Reading the interface between a minibinder and a signal peptidase

The target is a signal peptidase from Euzebya, possibly just one domain of it: MAVLLAVLLGTARLVTLPRVTVEGPSMLPTLLPGDRLLVLPGPVRPGCLVVVSHPRNPGLLLVKRADAVDRRTVTVRGDNPSASTDSRHFGPVPRRLVLGRPVYRYSPADRSGWLWST

The starting design is a minibinder of 87 residues: NPEEEEEELEEELAEWLEEQDRIMIRQFRAAEAVVREIMEERGASPEAIRREMEMGRRIFRENRRDYKEQLEDEADDYLREFRRAAA

Folding the sequences together gives this model.
């Protein structure tokens, strides 16, 4: 039990590190459909990438760019406006629904790298 | 006693800030391990891996500082609201 628990805690931290896959074209050309990202907590500032839970559809995660940020909400926009459903459609997102920032694109290999500097 | 309650809140907020910092560091270390594993699976040289980790650590240090400042500002706002309600 104790040995199995120790292995699970170590593995669980790696497995529970949030990973998201970009779906759809809303973040073109910055992120392509199929890009796989690691997500961590971090500062939310205008211009940064964020992962949010959709305010009207719980369980749906969105990767967007923060446009305006205040203490209670974040206004989000897709980098590809014609293909993005974002705060223009559902309004500002409560801060509690901001799940983190994409920090690293780990797939595909030829586009891999840290994203946190934006 | 309002003064005693404020001191307890300040201590709790300080502890909360320290815990958030520890969580951020722990999660970054986990991310480093994942990135290293992925690069090793792809046959990256030890030098390429070291370069990637150095870049990640540099970015992390900047973002950790900024995040800590953001959380400190939020804690200060919470204290300000507590003092206003106690007045």
């Amino acid at each position: 039990m104790a040995v199995l628990l120790a292995v699970l805690l170590g593995t669980a931290r790696l497995v529970t590190l949030p990973r998201v896959t970009v779906e759809g074209p809303s973040m073109l050309p910055t992120l392509l459909p199929g890009d796989r990202l690691l997500v961590l907590p971090g500062p939310v500032r205008p211009g940064c990438l964020v992962v949010v839970s959709h305010p009207r559809n719980p369980g749906l995660l969105l990767v967007k760019r923060a446009d305006a940020v205040d203490r209670r909400t974040v206004t989000v926009r897709g980098d590809n406006p014609s293909a993005s459903t974002d705060s223009r459609h559902f309004g500002p997102v409560p801060r509690r629904l901001v799940l983190g920032r994409p920090v690293y694109r780990y797939s595909p290999a030829d586009r891999s790298g840290w994203l946190w500097s934006t | 006693n309002p003064e005693e309650e404020e001191e307890e809140l300040e201590e709790e907020l300080a502890e909360w800030l320290e815990e958030q910092d520890r969580i951020m560091i722990r999660q970054f270390r986990a991310a480093e391990a994942v990135v290293r594993e992925i690069m090793e699976e792809r046959g990256a040289s030890p030098e390429a891996i070291r370069r990637e980790m150095e870049m990640g650590r540099r970015i992390f240090r900047e973002n950790r500082r900024d995040y800590k400042e953001q959380l400190e500002d939020e804690a200060d706002d919470y204290l300000r609201e507590f003092r206003r309600a106690a007045a």

The binder meets the target with two helices. Helix 1 lies against the target's strand residues L38, L40, Y104 and Y106, while helix 2 runs past the loop from G42 to V44 and reaches R71 and R95. Both helices touch the target's loop residues W114 and W116. Every structure and outcome here is computed, and no binding has been measured. Each mutant is made from the best design so far and compared with it, and all mutations are in the binder.

What happens with M24F in helix 1 and I59V in helix 2? The pair is predicted to be neutral. F24 rests on the target's P41 and G42, which methionine only grazed, while the shorter V59 keeps the target's W116 but loses W114. Gain and loss may cancel, and the starting design stays.

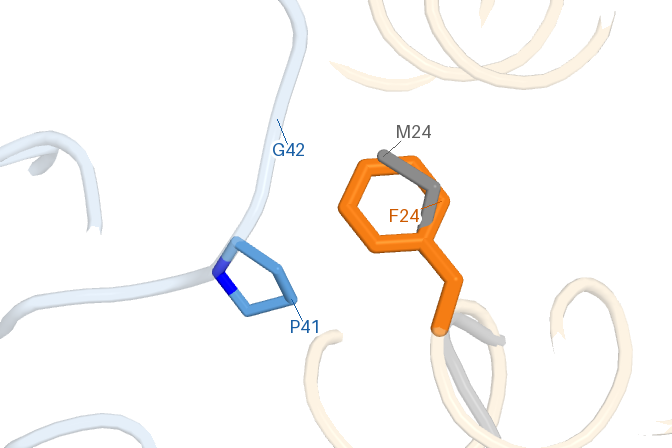
M24F near the target's P41 and G42, with the old binder laid onto the new pose, the old side chain gray, the new one orange and target residues blue. Here and below, any dashes link polar atoms that lie close in one sampled model; the description keeps to bonds found in a majority of the models.

How do Q27E and M55Q fare? The mutant ranks about the same and is set aside. Residue 27 moves from the target's P41 to L40, and the polar Q55 hardly reaches W114, where methionine packed. The binder shifts and helix 2 loses contacts with the target's P43, V44 and R95, at no evident cost.

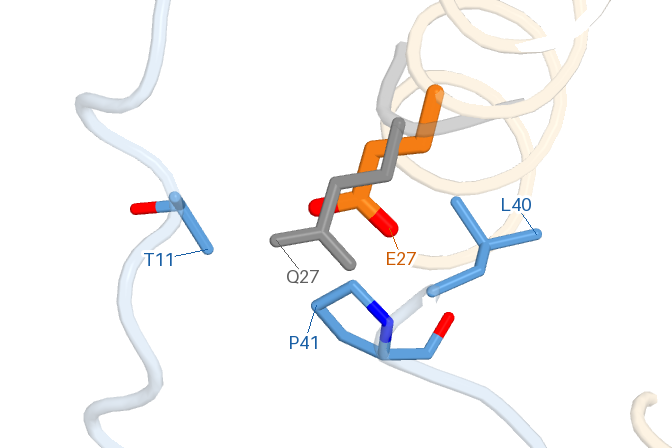
Q27E with the target's T11, L40 and P41.

What about A31L together with F60Y? The prediction is essentially unchanged, so neither is kept. Alanine touched only the target's L40, whereas leucine reaches L17, L38, V103 and W114. However, Y60 loses the packing that phenylalanine had on the target's W116, and the binder repositions, which may offset the added hydrophobic contact.

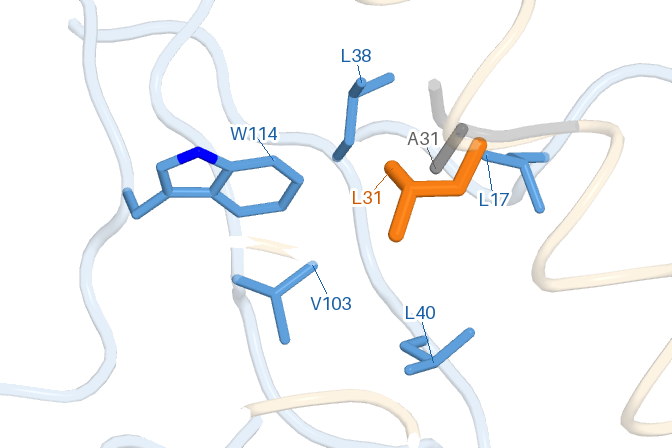
A31L with the target's L17, L38, L40, V103 and W114.

Does the ranking move with R42Q and Q70A? It stays about level, and the starting design remains. Q42 preserves arginine's hydrogen bond to the backbone of the target's Y106, though not its contacts with A109 and S112. A70 cannot make glutamine's hydrogen bond to the target's V44 backbone. The binder settles differently and appears to tolerate these losses.

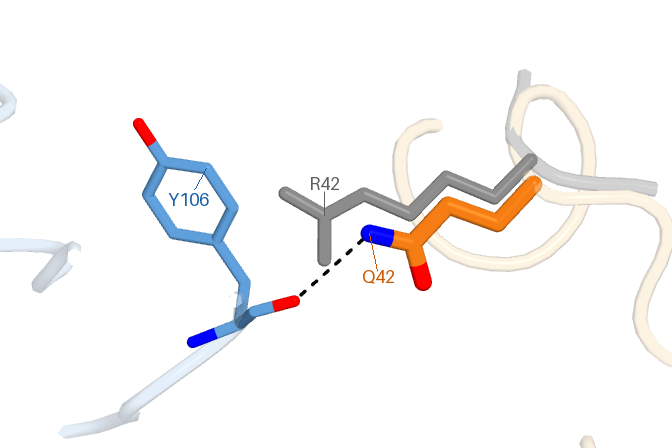
R42Q beside the target's Y106, with the old binder laid onto the new pose.

What do N63D and Y67W do in helix 2? They are predicted to be neutral and are not adopted. D63 still packs on the target's P43 and adds salt bridges to R45 and R101, while W67 covers G42 and P43 much as tyrosine did. The binder's Q70 loses its backbone hydrogen bond, and the new charge pairing brings no net gain.

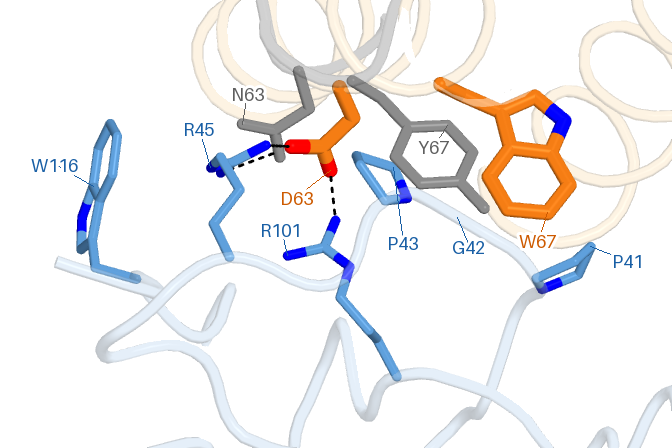
Y67W and N63D with the target's P41, G42, P43, R45, R101 and W116.

How does a mutant with R26S, I38W and D66Q compare? It ranks worse and is dropped. S26 gives up a faint contact with the target's R13, and Q66 trades packing on P43 for a hydrogen bond to R45. W38 spreads from the target's Y106 onto Y104, A109 and S112 and bonds to the Y106 backbone, while the binder's R42 loses its own bond there. The large ring may displace R42, but no mutation is tested alone.

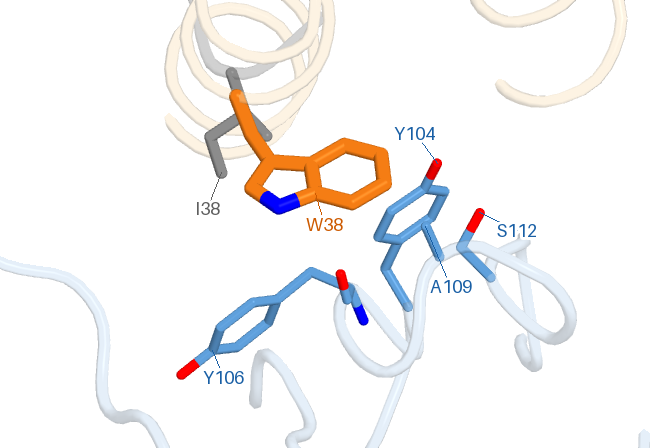
I38W with the target's Y104, Y106, A109 and S112.

What follows from A33L and N63V? Predicted binding changes little, and neither is retained. Residue 33 has no lasting contact with the target as alanine or leucine. V63 leaves the target's P43 and only brushes R45 and R101 as the binder shifts, so asparagine seems dispensable here.

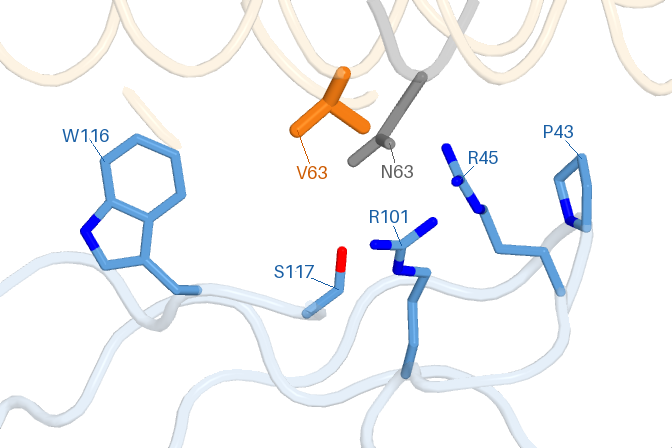
N63V with the target's P43, R45, R101, W116 and S117.

What if helix 1 takes Q27S and A31I? This mutant is predicted to bind more tightly and becomes the best design so far. I31 keeps alanine's contact with the target's L40 and adds L17, L38 and W114, while the small S27 only skims P41 and its neighbors. Elsewhere, the binder's F60 gains the target's L40, and its E81 pairs with the target's R72. Filling the hydrophobic patch plausibly helps, but leucine at 31 brought no gain alongside F60Y, so side-chain shape or the accompanying mutation may matter.

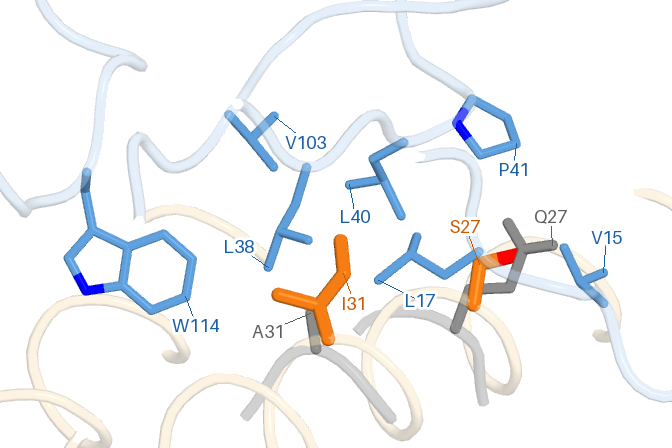
A31I and Q27S with the target's V15, L17, L38, L40, P41, V103 and W114.

How does N63D fare when paired with V34I? The mutant ranks better, and both mutations are carried forward. I34 keeps valine's packing on the target's L38 and extends to R19. D63 replaces a hydrogen bond to the target's R101 with salt bridges to R45 and R101. Because N63D was in a neutral mutant earlier, the gain may owe more to I34 or to the changed background.

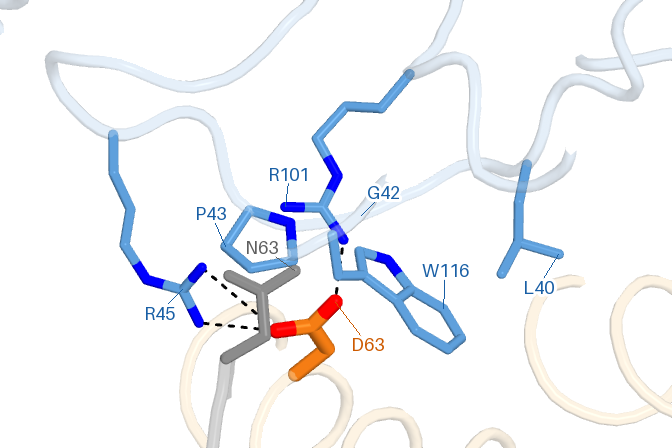
N63D with the target's L40, G42, P43, R45, R101 and W116.

What is the effect of L9Y and F60L? The pair is predicted to be strongly deleterious and is discarded. The binder's Y9 loses leucine's packing on the target's V3, and L60 scarcely reaches L40, where phenylalanine packed. The binder's F28 also leaves the target's W114, and its R42 swaps the Y106 backbone for that of A109. F60Y lost contact without such a penalty, so position 60 is not clearly to blame, and the contacts do not fully explain so large a drop.

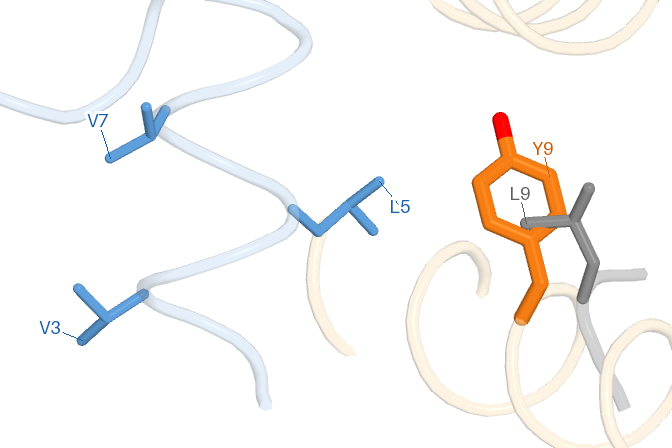
L9Y with the target's V3, L5 and V7.

What comes of V35I and D66E, each a carbon longer? The mutant is a better predicted binder and becomes the best design so far. Valine packed on the target's Y104, and isoleucine also reaches L38 and W114. E66 keeps aspartate's contact with the target's P43 and its salt bridge to R45, and now lies against R45 too. Extra reach with the same chemistry probably suits one or both sites.

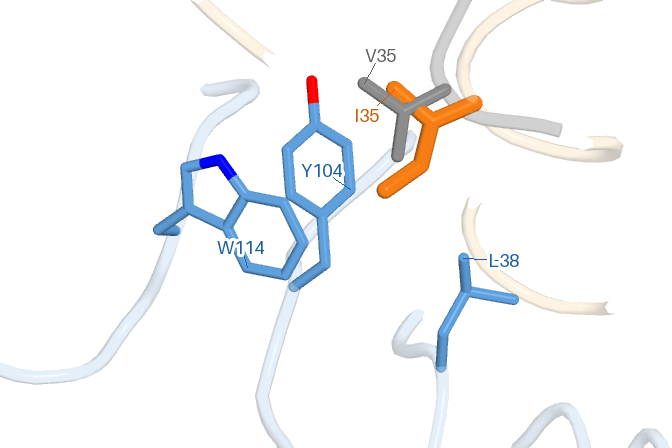
V35I with the target's L38, Y104 and W114.

How do S27N and Q70L compare? They are predicted to weaken binding and are left behind. N27 only grazes the target's P41, on which serine now packs. L70 loses glutamine's packing on the target's P43 and its hydrogen bond to R95, and the binder's Y67 and D77 lose contacts too. Q70A and larger residues at 27 were tolerated in earlier designs, so the cost may depend on these particular side chains or this background.

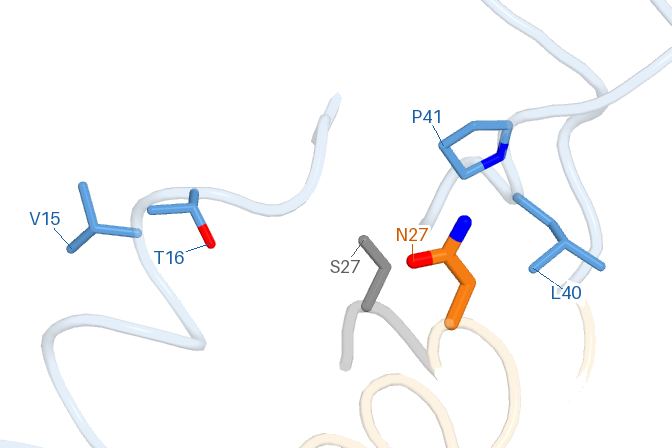
S27N with the target's V15, T16, L40 and P41.

What happens when E37R accompanies the reversal D63N? The result is predicted to be neutral, so the design keeps E37 and D63. Residue 37 makes no stable contact with either charge. N63 gives up the salt bridges but hydrogen-bonds to the target's R45 and packs on P43 and W116, again suggesting that charge at 63 is not essential.

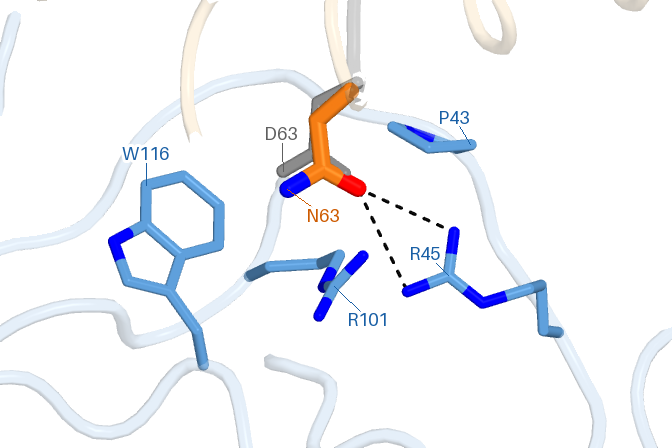
D63N with the target's P43, R45, R101 and W116.

What about asparagine at two sites, R42N and Y67N? This is a poorer predicted binder and is not kept. N42 loses the hydrogen bonds to the target's Y106 backbone and S112, perhaps being too short, since glutamine could still reach Y106. N67 stays on the target's G42 and P43 but lacks tyrosine's packing on P41 and hydrogen bond to R13. Either loss could be responsible.

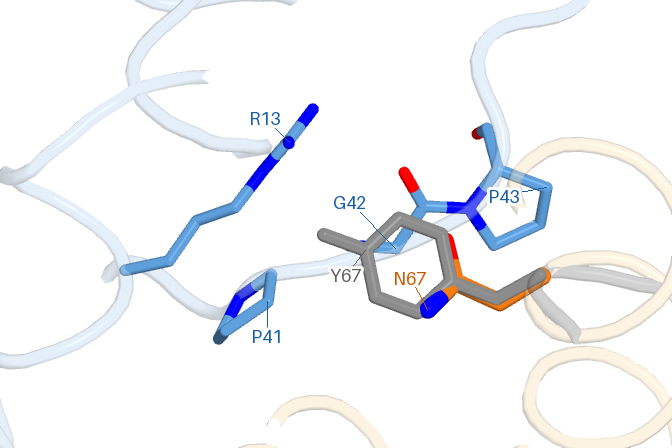
Y67N with the target's R13, P41, G42 and P43.

Do E12Q and I23E change the picture? The mutant ranks about the same, and the best design so far stands. Q12 loosens glutamate's contact with the target's M1, while E23 packs on V15 as isoleucine did, presumably through the carbon part of its side chain.

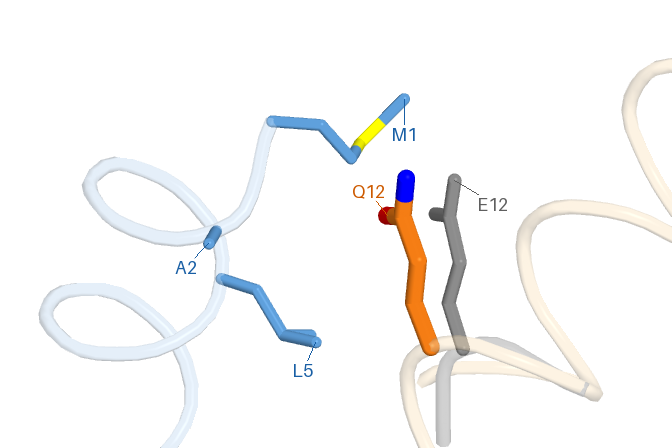
E12Q with the target's M1, A2 and L5.

And what if I23E comes with E5A and Y78V? This too is predicted to be neutral and is passed over. The binder's residue 5 is clear of the target either way, E23 now leaves the target's V15, and V78 loses tyrosine's packing on the target's L5 and L9. These contacts appear to contribute little.

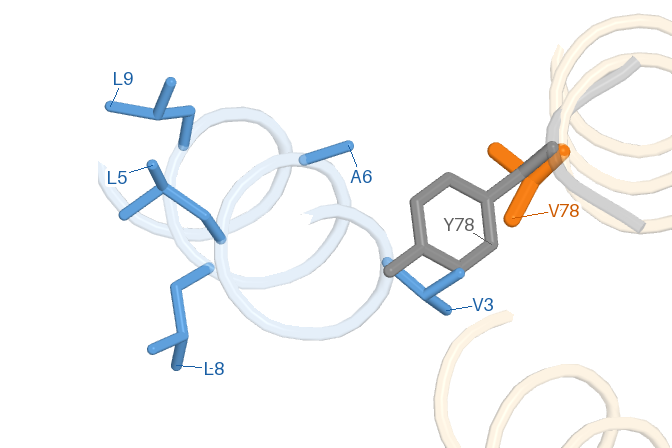
Y78V with the target's V3, L5, A6, L8 and L9.

How do I59A, E62P and D63E fare together in helix 2? They are predicted to be beneficial, and all are kept. A59 still packs on the target's W116, and residue 62 has no steady contact before or after. The longer E63 retains aspartate's contacts with the target's P43, R45 and R101 and adds W116, while the binder's F28 regains W114. The D63N mutant made similar packing gains without improving, so combining them with salt bridges may matter. Proline could also alter the helix, and no mutation can be credited alone.

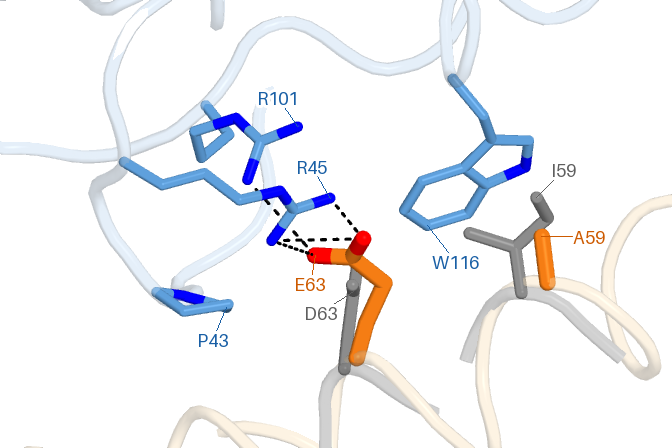
D63E and I59A with the target's P43, R45, R101 and W116.

This mutant is the best design overall and ranks far better than the start, with a confidently predicted interface. It carries Q27S, A31I, V34I, V35I, I59A, E62P, N63E and D66E: NPEEEEEELEEELAEWLEEQDRIMIRSFRAIEAIIREIMEERGASPEAIRREMEMGRRAFRPERREYKEQLEDEADDYLREFRRAAA

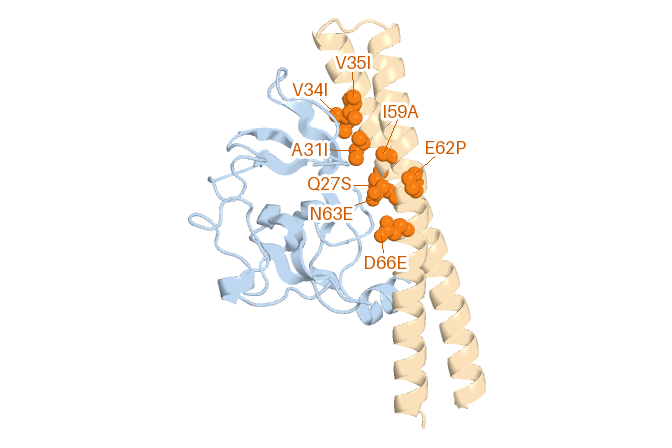
The final complex, with the target pale blue, the binder pale orange and side chains that differ from the start as orange spheres.

For this target, the predictions favor a hydrophobic face on helix 1, with isoleucines at binder positions 31, 34 and 35 covering the target's L38, L40, Y104 and W114, and a small serine at 27 beside P41. They favor a long hydrogen-bond donor at 42 that reaches the target's Y106 backbone. On helix 2, the favored design has aromatic residues at 60 and 67 against the target's L40 and P41 to P43, and glutamine at 70 toward V44 and R95. Its glutamates at 63 and 66 both pack on the target and pair with its arginines, though charge alone seems insufficient.

The combinations to avoid, according to the predictions, are L9Y with F60L above all, then R42N with Y67N, S27N with Q70L, and I38W with R26S and D66Q. Since mutations always came in groups, these preferences are firmer for the combinations than for any single residue.